The binder covered an exposed strand of an anti-anti-sigma factor from Streptomyces, along with the loop after it and the helices on either side.

Target sequence: MLGQTLLVTLQGELQDAVAGQLQDDIVSRIAAGPVTGVVIDITGVDIVDSYLGRVLAEIASSARLMAARTVLAGMRPAVAITLAELGLTLPGLRTALDVGRALALLSHSPPTGSPPHPGRAHHADLC

Starting minibinder, 64 residues: SEEEKIERLKEFLKSESGADIKIRIKKIGKSQAFYMIIELKDDNIEEVILIKKLFNAFIKKILQ

The predicted pose of the binder on its target:
């Protein structure tokens, strides 16, 4: 069976205990099944402290050991500045502007990722 | 209660996606932080975007 991708989306302010619980849930799920990709969406996260930054890096390392790739999506400028000031480079963790681009990154690996969709701009649901 | 609202959200998201997906949602402490883990099937990017939008909107209402 083909591997799965996990989408992890965070909302709110994450305290240290929360980051640890998140790490356990993700790592346990990767270990339990054929997971080949993880997208961590932090669009809804305004503040990242050094603990959360380290947890994200550890998640990426653990996933890599289990043959899964991790993409961090939706990093806000304030979060990027904070990580840089803390000296956290997140080695082995790719980034993408949003979840859609992160998923495309994971699916565009050889051999035949889906071609990029031009989008569905024509919609009657605007109103 | 919040637990009932979360369970209704899970049912709603599954019905809107039209797909057999697994969703885990956890509420975290007094900070009212949430995360959701979705196990994706192949090529469901449009459904993923919809699910994420609905989750975020729901969490905003709970946090009010």
């Amino acid at each position: 069976m083909l591997g799965q991708t996990l989408l992890v989306t965070l909302q709110g302010e994450l305290q240290d205990a929360v980051a640890g619980q998140l790490q356990d849930d993700i790592v346990s799920r990767i270990a339990a099944g054929p997971v080949t990709g993880v997208v961590i969406d932090i669009t809804g996260v305004d503040i990242v402290d050094s603990y959360l930054g380290r947890v994200l890096a550890e998640i990426a390392s653990s996933a890599r050991l289990m043959a899964a790739r991790t993409v961090l999506a939706g990093m806000r400028p304030a979060v990027a500045i904070t990580l840089a000031e803390l000296g956290l480079t997140l080695p082995g963790l790719r980034t993408a502007l949003d979840v859609g681009r992160a998923l495309a990154l994971l699916s565009h690996s050889p051999p035949t990722g889906s071609p990029p969709h031009p989008g569905r701009a024509h919609h009657a649901d605007l109103c | 209660s919040e637990e009932e609202k979360i369970e209704r959200l899970k049912e709603f998201l599954k019905s809107e996606s039209g797909a057999d997906i697994k969703i885990r949602i956890k509420k975290i402490g007094k900070s009212q932080a949430f995360y959701m883990i979705i196990e994706l099937k192949d090529d469901n990017i449009e459904e993923v975007i919809l699910i994420k939008k609905l989750f975020n909107a729901f969490i905003k209402k709970i946090l009010q």

The binder's second strand paired backbone to backbone with target T5, L7, T9 and Q11. On one face of this shared sheet, binder Y35, I37 and E39 met the target helix bearing L22, D25 and R29. On the other, binder M36, I38, L40 and the second helix covered target L7, T9, V99 and L103.

All structures and binding changes described here were computed predictions, not laboratory observations. Each mutant was made by swapping binder residues in the incumbent, the best design so far.

## Mutant 1: F34I/Y35R

With F34I/Y35R present, the binder's hold was predicted to loosen greatly. In the second strand, F34 had paired with the backbone of target Q11, while Y35 lay against target L10, L22 and D25 and hydrogen-bonded to D25. The mutant could not be placed reliably, so its contacts were unknown. Arginine may have suited the leucine patch poorly, but neither swap was tested alone.

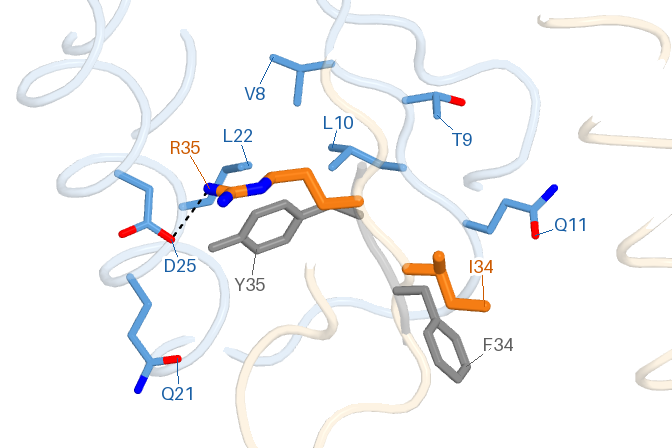
F34I/Y35R near target L10, Q11, L22 and D25, with old side chains gray, new ones orange and target residues blue. Throughout, dashed lines are the polar contacts of just the one model drawn; the description keeps to bonds found in a majority of the models.

## Mutant 2: L40F

With L40F in place, predicted binding rose sharply. At the end of the second strand, phenylalanine kept leucine's backbone bond to target T5 and its contacts with target T5, L7 and L103. The binder's second helix gained contacts, I49 with target L103, and K52 and N56 with target T9. The larger ring probably filled this hydrophobic corner better and helped seat the helix. This mutant became the incumbent.

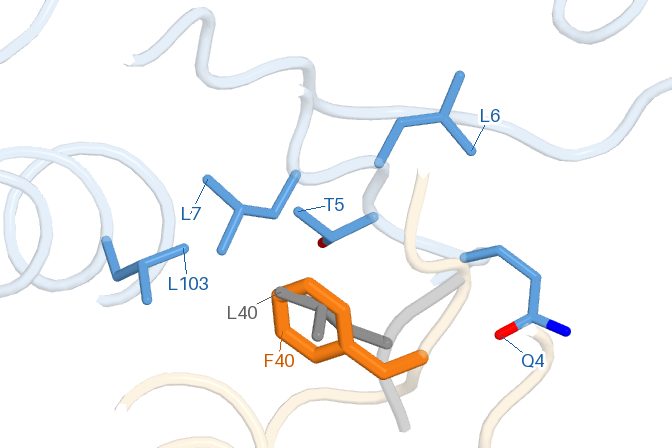
L40F beside target T5, L7 and L103.

## Mutant 3: K41E/K52N

The K41E/K52N mutant's affinity was estimated to be close to the incumbent's. Binder loop position 41 stayed at the fringe, near target Q4. In the second helix, N52 traded lysine's salt bridge with target D41 for hydrogen bonds to target T9 and D41, perhaps an even exchange. Neither swap was kept.

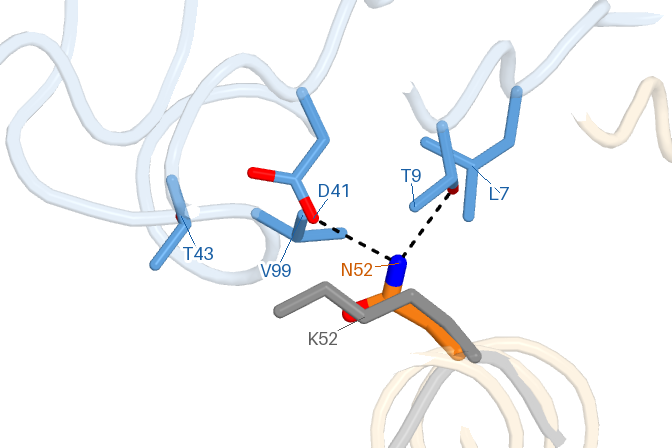
K52N among target L7, T9, D41 and V99.

## Mutant 4: D42S

Introducing D42S gave no appreciable shift in computed binding. The loop aspartate had only grazed target L2, T5 and S107, and serine made no lasting contact, so there was apparently little to lose. The incumbent stayed.

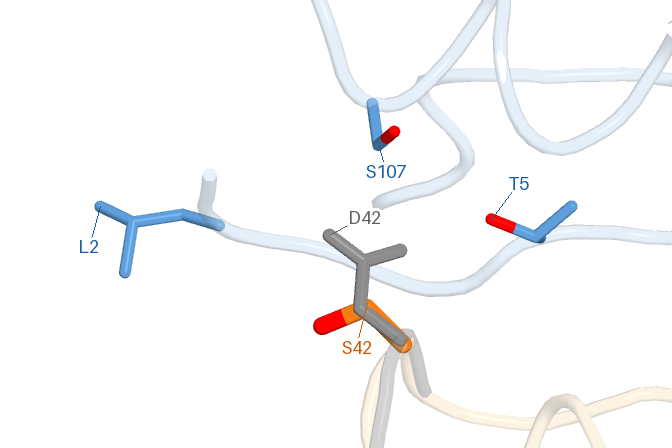
D42S near target L2, T5 and S107.

## Mutant 5: M36A/F55W

Carrying M36A/F55W, the binder was severely impaired in predicted binding. Strand residue M36 and helix residue F55 had both rested on target T9. Tryptophan still did, but alanine kept only the backbone bond, and binder F40 lost its packing against target T5 and L103. A cavity left by methionine was a plausible cause, though crowding by tryptophan could not be excluded.

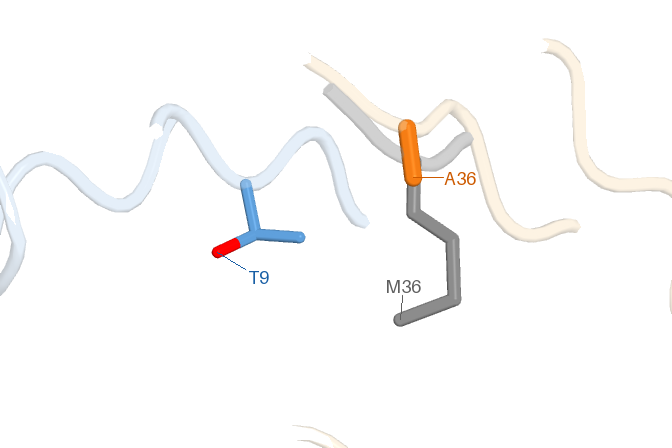
M36A opposite target T9.

## Mutant 6: I49L/K60Y

The I49L/K60Y mutant was modelled to associate with the target about as readily as the incumbent. In the second helix, position 49 moved from target L103 to V99, one hydrophobic partner for another, and position 60 gave up a faint contact with target Q11. The pair was not carried forward.

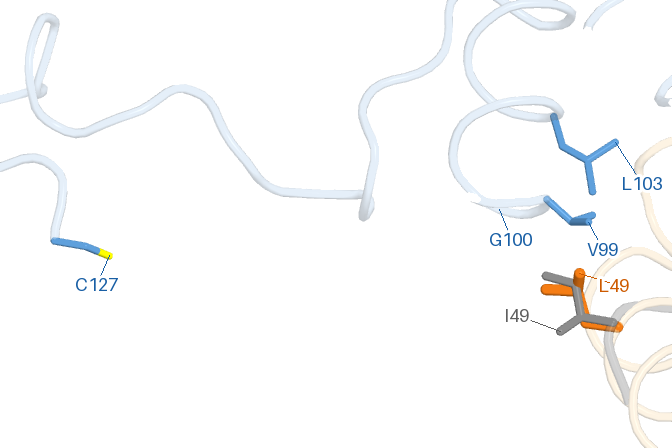
I49L beside target V99, G100 and L103.

## Mutant 7: I28R

With I28R present, the binder's hold was expected to loosen. In the loop between the binder's strands, I28 had leaned on target V18 and Q21, whereas arginine retained only V18. A compact hydrocarbon probably suited that valine better than a long, charged side chain.

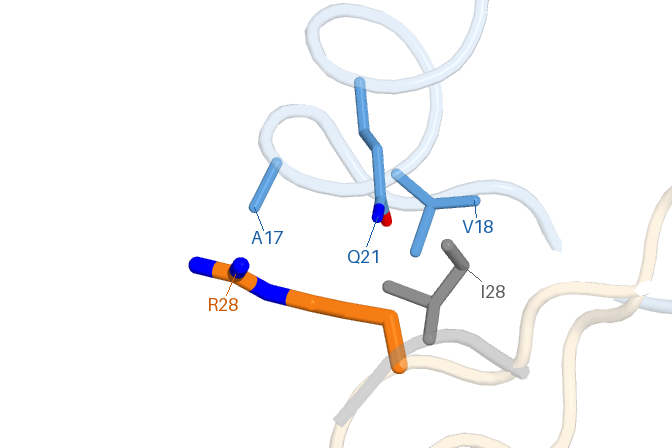
I28R near target A17, V18 and Q21.

## Mutant 8: I49V

With I49V in place, modelled binding stayed about level. The shorter helix residue lost its packing against target L103 and just brushed target V99, suggesting that this particular contact contributed little. The incumbent kept isoleucine.

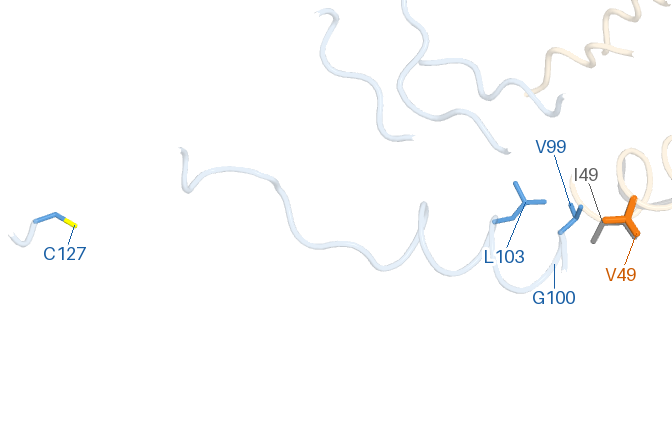
I49V facing target V99, G100 and L103.

## Mutant 9: Q32Y/E39Q

The Q32Y/E39Q mutant's affinity was estimated to be lower than the incumbent's. Binder loop position 32 lost its backbone hydrogen bond with target E13. In the strand, Q39 hydrogen-bonded to target Q4 and R29 but, being neutral, could not keep glutamate's salt bridge to R29. Either loss could have mattered, and new salt bridges from binder D20 and K22 to target R29 and D25 apparently did not compensate.

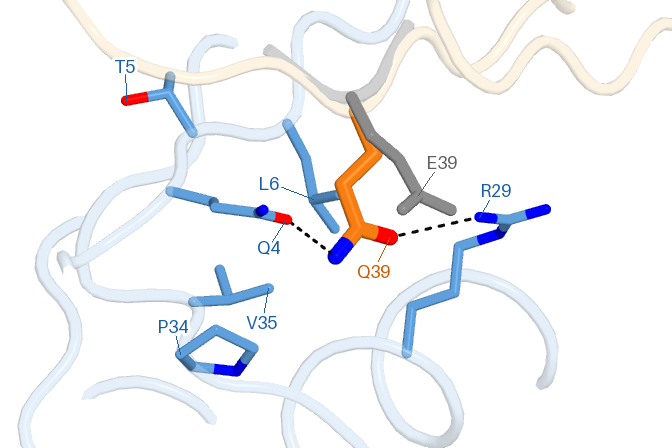
E39Q among target Q4, L6 and R29.

## Mutant 10: K60E

Introducing K60E produced essentially no shift in predicted binding. Lysine and glutamate alike only skimmed target Q11 from the end of the second helix, which probably explained the indifference to charge. The swap was not retained.

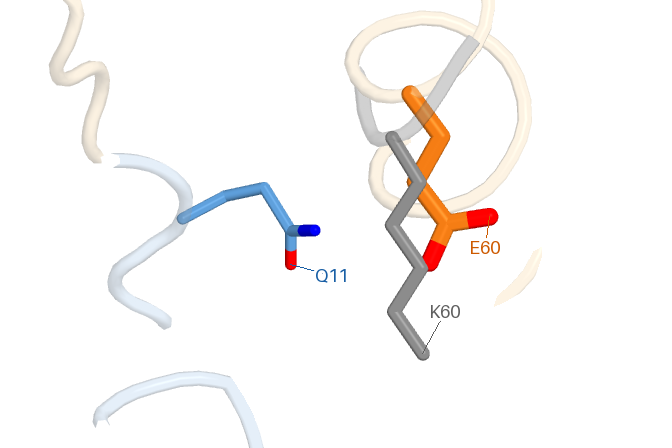
K60E near target Q11.

## Mutant 11: A33D

Carrying A33D, the binder was predicted to bind less well than the incumbent. At the start of the second strand, alanine had sat against target G12. Aspartate also reached target E13 and L14 and bonded to the E13 backbone, but binder N56 lost hydrogen bonds to target T9 and Q11. Pressing a carboxylate against this loop may have cost more than the new contacts returned.

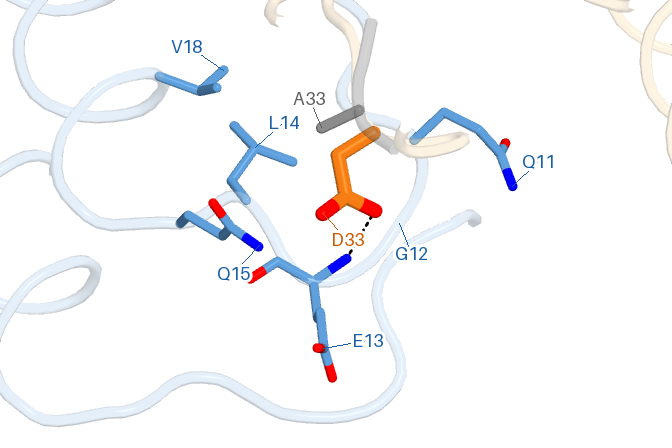
A33D against target G12, E13 and L14.

## Mutant 12: F34Y/I38V

The F34Y/I38V mutant was computed to associate with the target more readily than the incumbent. Both strand positions kept their backbone bonds, to target Q11 and L7 respectively, although valine no longer packed against L7. In the binder's first strand, R24 gained a salt bridge to target D25 while nearing the like-charged target R29, and K27 gained a backbone hydrogen bond to target Q21. The local contacts did not explain the gain, which may have reflected a small resettling of the sheet. Both swaps joined L40F in the new incumbent.

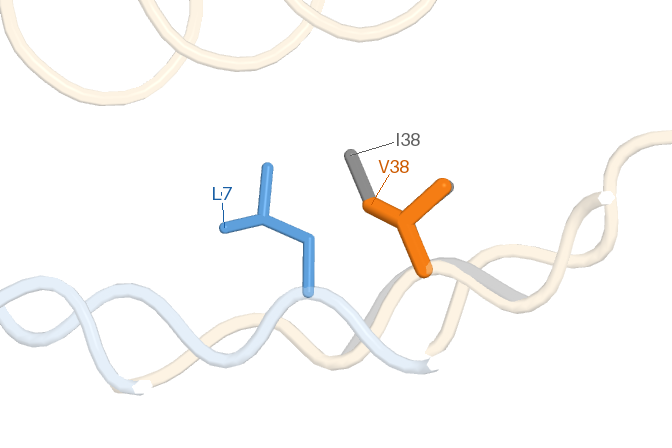
I38V opposite target L7.

## Mutant 13: M36S/D42P

With M36S/D42P present, the predicted hold on the target loosened greatly. Serine preserved the strand's backbone bond to target T9 but lost methionine's packing there, while proline remained peripheral in its loop. Binder K26 also lost its salt bridge to target D25. Shortening position 36 was again suspect, though proline might also have strained the loop.

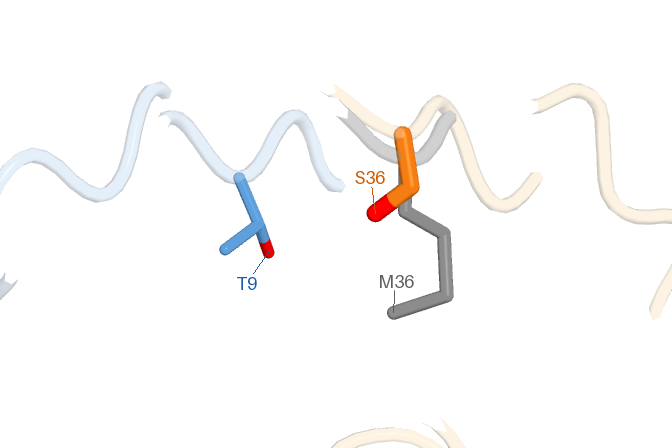
M36S beside target T9.

## Mutant 14: A33T

With A33T in place, computed binding fell. Alanine had fitted against target G12 and L14; threonine instead touched target E13 and V18 and bonded to the E13 backbone. Binder R24 lost its bridge to target D25, and binder K27 and G29 their bonds to target Q21. As with aspartate, a larger side chain seemed to disturb contacts elsewhere, here without any charge.

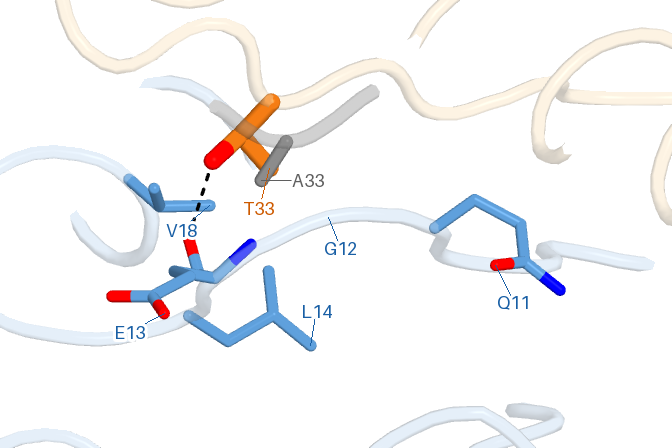
A33T near target G12, E13, L14 and V18.

## Mutant 15: M36S

The M36S mutant's affinity was estimated to be far below the incumbent's. Again the backbone bond to target T9 survived while the side-chain packing vanished, and links to target Q21 and D25 were lost elsewhere. Serine therefore sufficed for a large predicted loss without D42P. Methionine's long, nonpolar chain probably filled space over target T9 that neither serine nor alanine could.

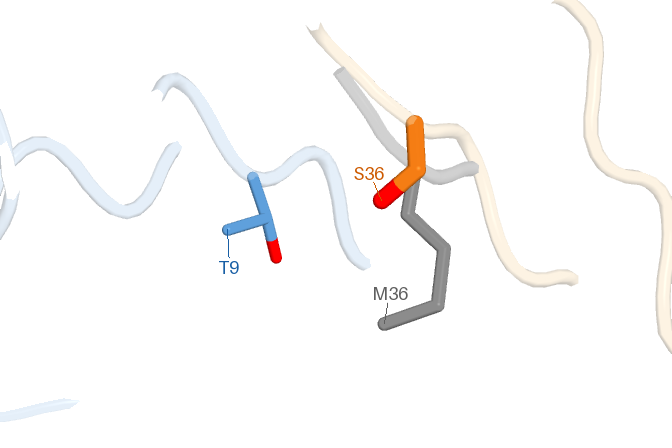
M36S across from target T9.

## Mutant 16: E2V/E39L

Introducing E2V/E39L brought a steep decline in predicted binding. Position 2, in the binder's first helix, had no stable target contact before or after. In the strand, L39 still lay against target L6 and R29 but could not form the salt bridge. This echoed Q32Y/E39Q and suggested that the charge mattered, although valine might also have weakened the first helix.

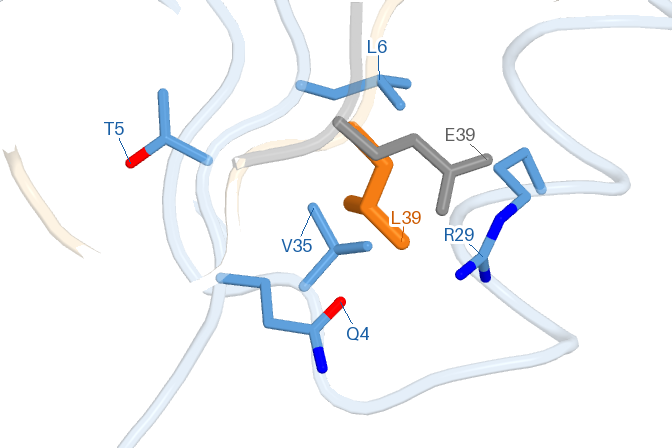
E39L among target Q4, L6 and R29.

## Mutant 17: I28K

Carrying I28K, the binder was impaired in modelled binding. The loop lysine kept contact with target V18 and added A17, but its neighbours K27 and G29 lost their backbone bonds to target Q21. Like arginine, it seemed a poor replacement for a branched hydrophobic residue here.

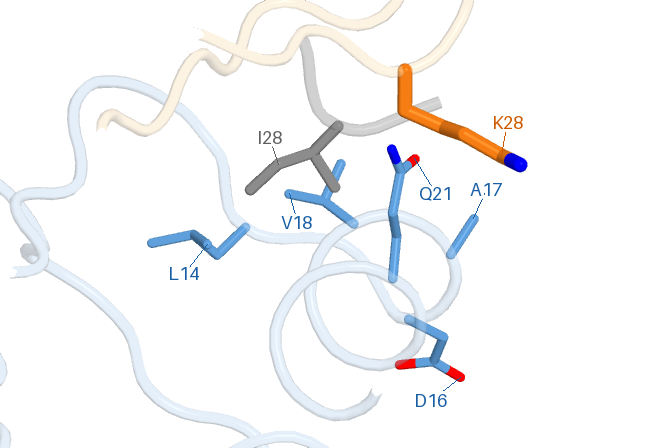
I28K beside target A17, V18 and Q21.

## Mutant 18: K52N

The K52N mutant was predicted to associate about as readily as the incumbent. From the second helix, asparagine still touched target L7 and V99, and hydrogen bonds to target T9 and D41 replaced the salt bridge. Tested alone, the swap supported the idea that a neutral polar partner could serve target D41. It was not adopted.

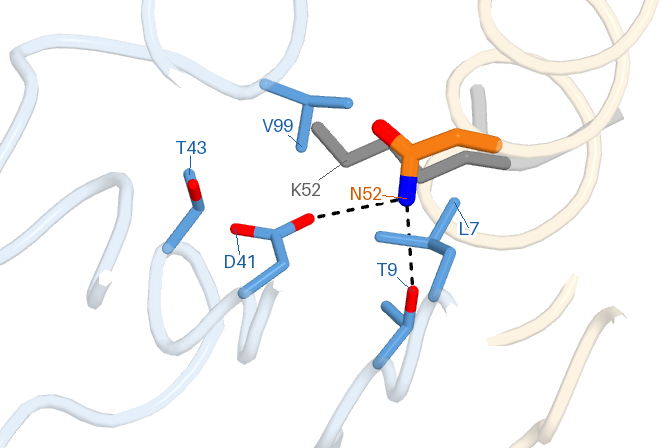
K52N facing target L7, T9, D41 and V99.

## Mutant 19: S31Y/A33W

With S31Y/A33W present, the binder's hold was expected to loosen drastically. Loop residue S31 had scarcely reached the target, whereas tyrosine met target Q15, A17 and V18. Tryptophan spread beyond alanine's footprint onto target L10, Q11 and V18. Yet binder R24, K27 and G29 lost their links to target D25 and Q21, so the added bulk may have wedged that edge away.

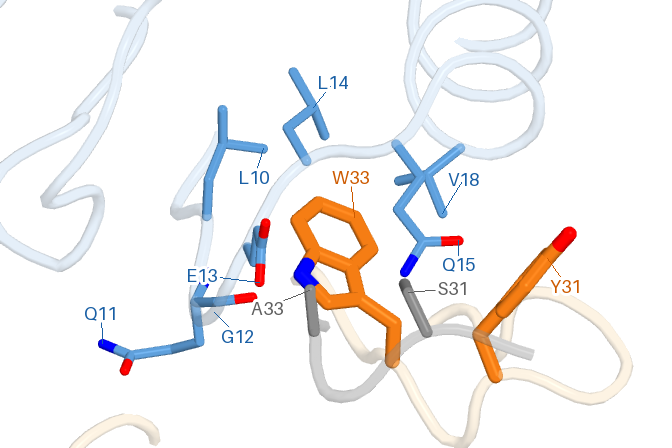
S31Y/A33W near target L10, Q11, G12, L14, Q15 and V18.

## The resulting design

The best design was mutant 12, carrying F34Y/I38V/L40F. It was predicted to bind far better than the start, and its interface was modelled with confidence.

Final sequence: SEEEKIERLKEFLKSESGADIKIRIKKIGKSQAYYMIVEFKDDNIEEVILIKKLFNAFIKKILQ

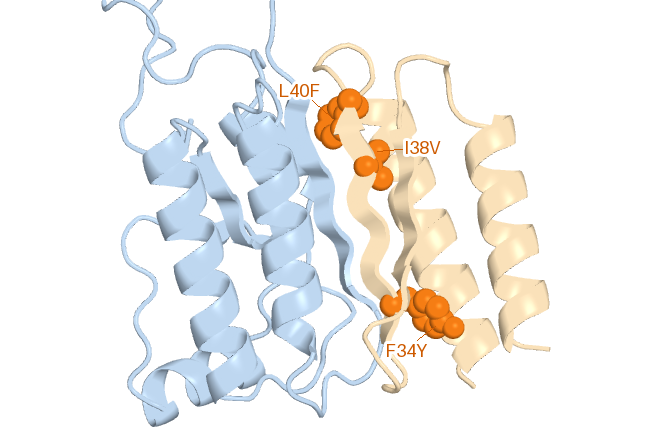
The whole final complex, with the target pale blue, the binder pale orange and the F34Y/I38V/L40F side chains as orange spheres.

## What the target wanted

The predictions favored a binder strand paired along target T5 to Q11, with phenylalanine at binder position 40 by target T5 and L103, and a long nonpolar methionine at 36 over target T9. These had the strongest single-swap evidence. They also favored a small alanine at 33 against target G12 and a hydrophobic isoleucine at 28 on target V18. Paired swaps suggested, less firmly, keeping an aromatic Y35 against target L10 and L22 and an acidic E39 beside target R29. Binder Y34 and V38 were favored together, with their separate effects unknown.

Binder positions 41, 49, 52 and 60 tolerated the swaps tried, as position 42 did serine. The predictions argued against shortening binder residue 36, enlarging 33, placing a positive charge at 28 and, probably, neutralizing 39. Around the target's G12 loop, they favored a small, close-fitting side chain over larger ones that added local contacts while others were lost elsewhere.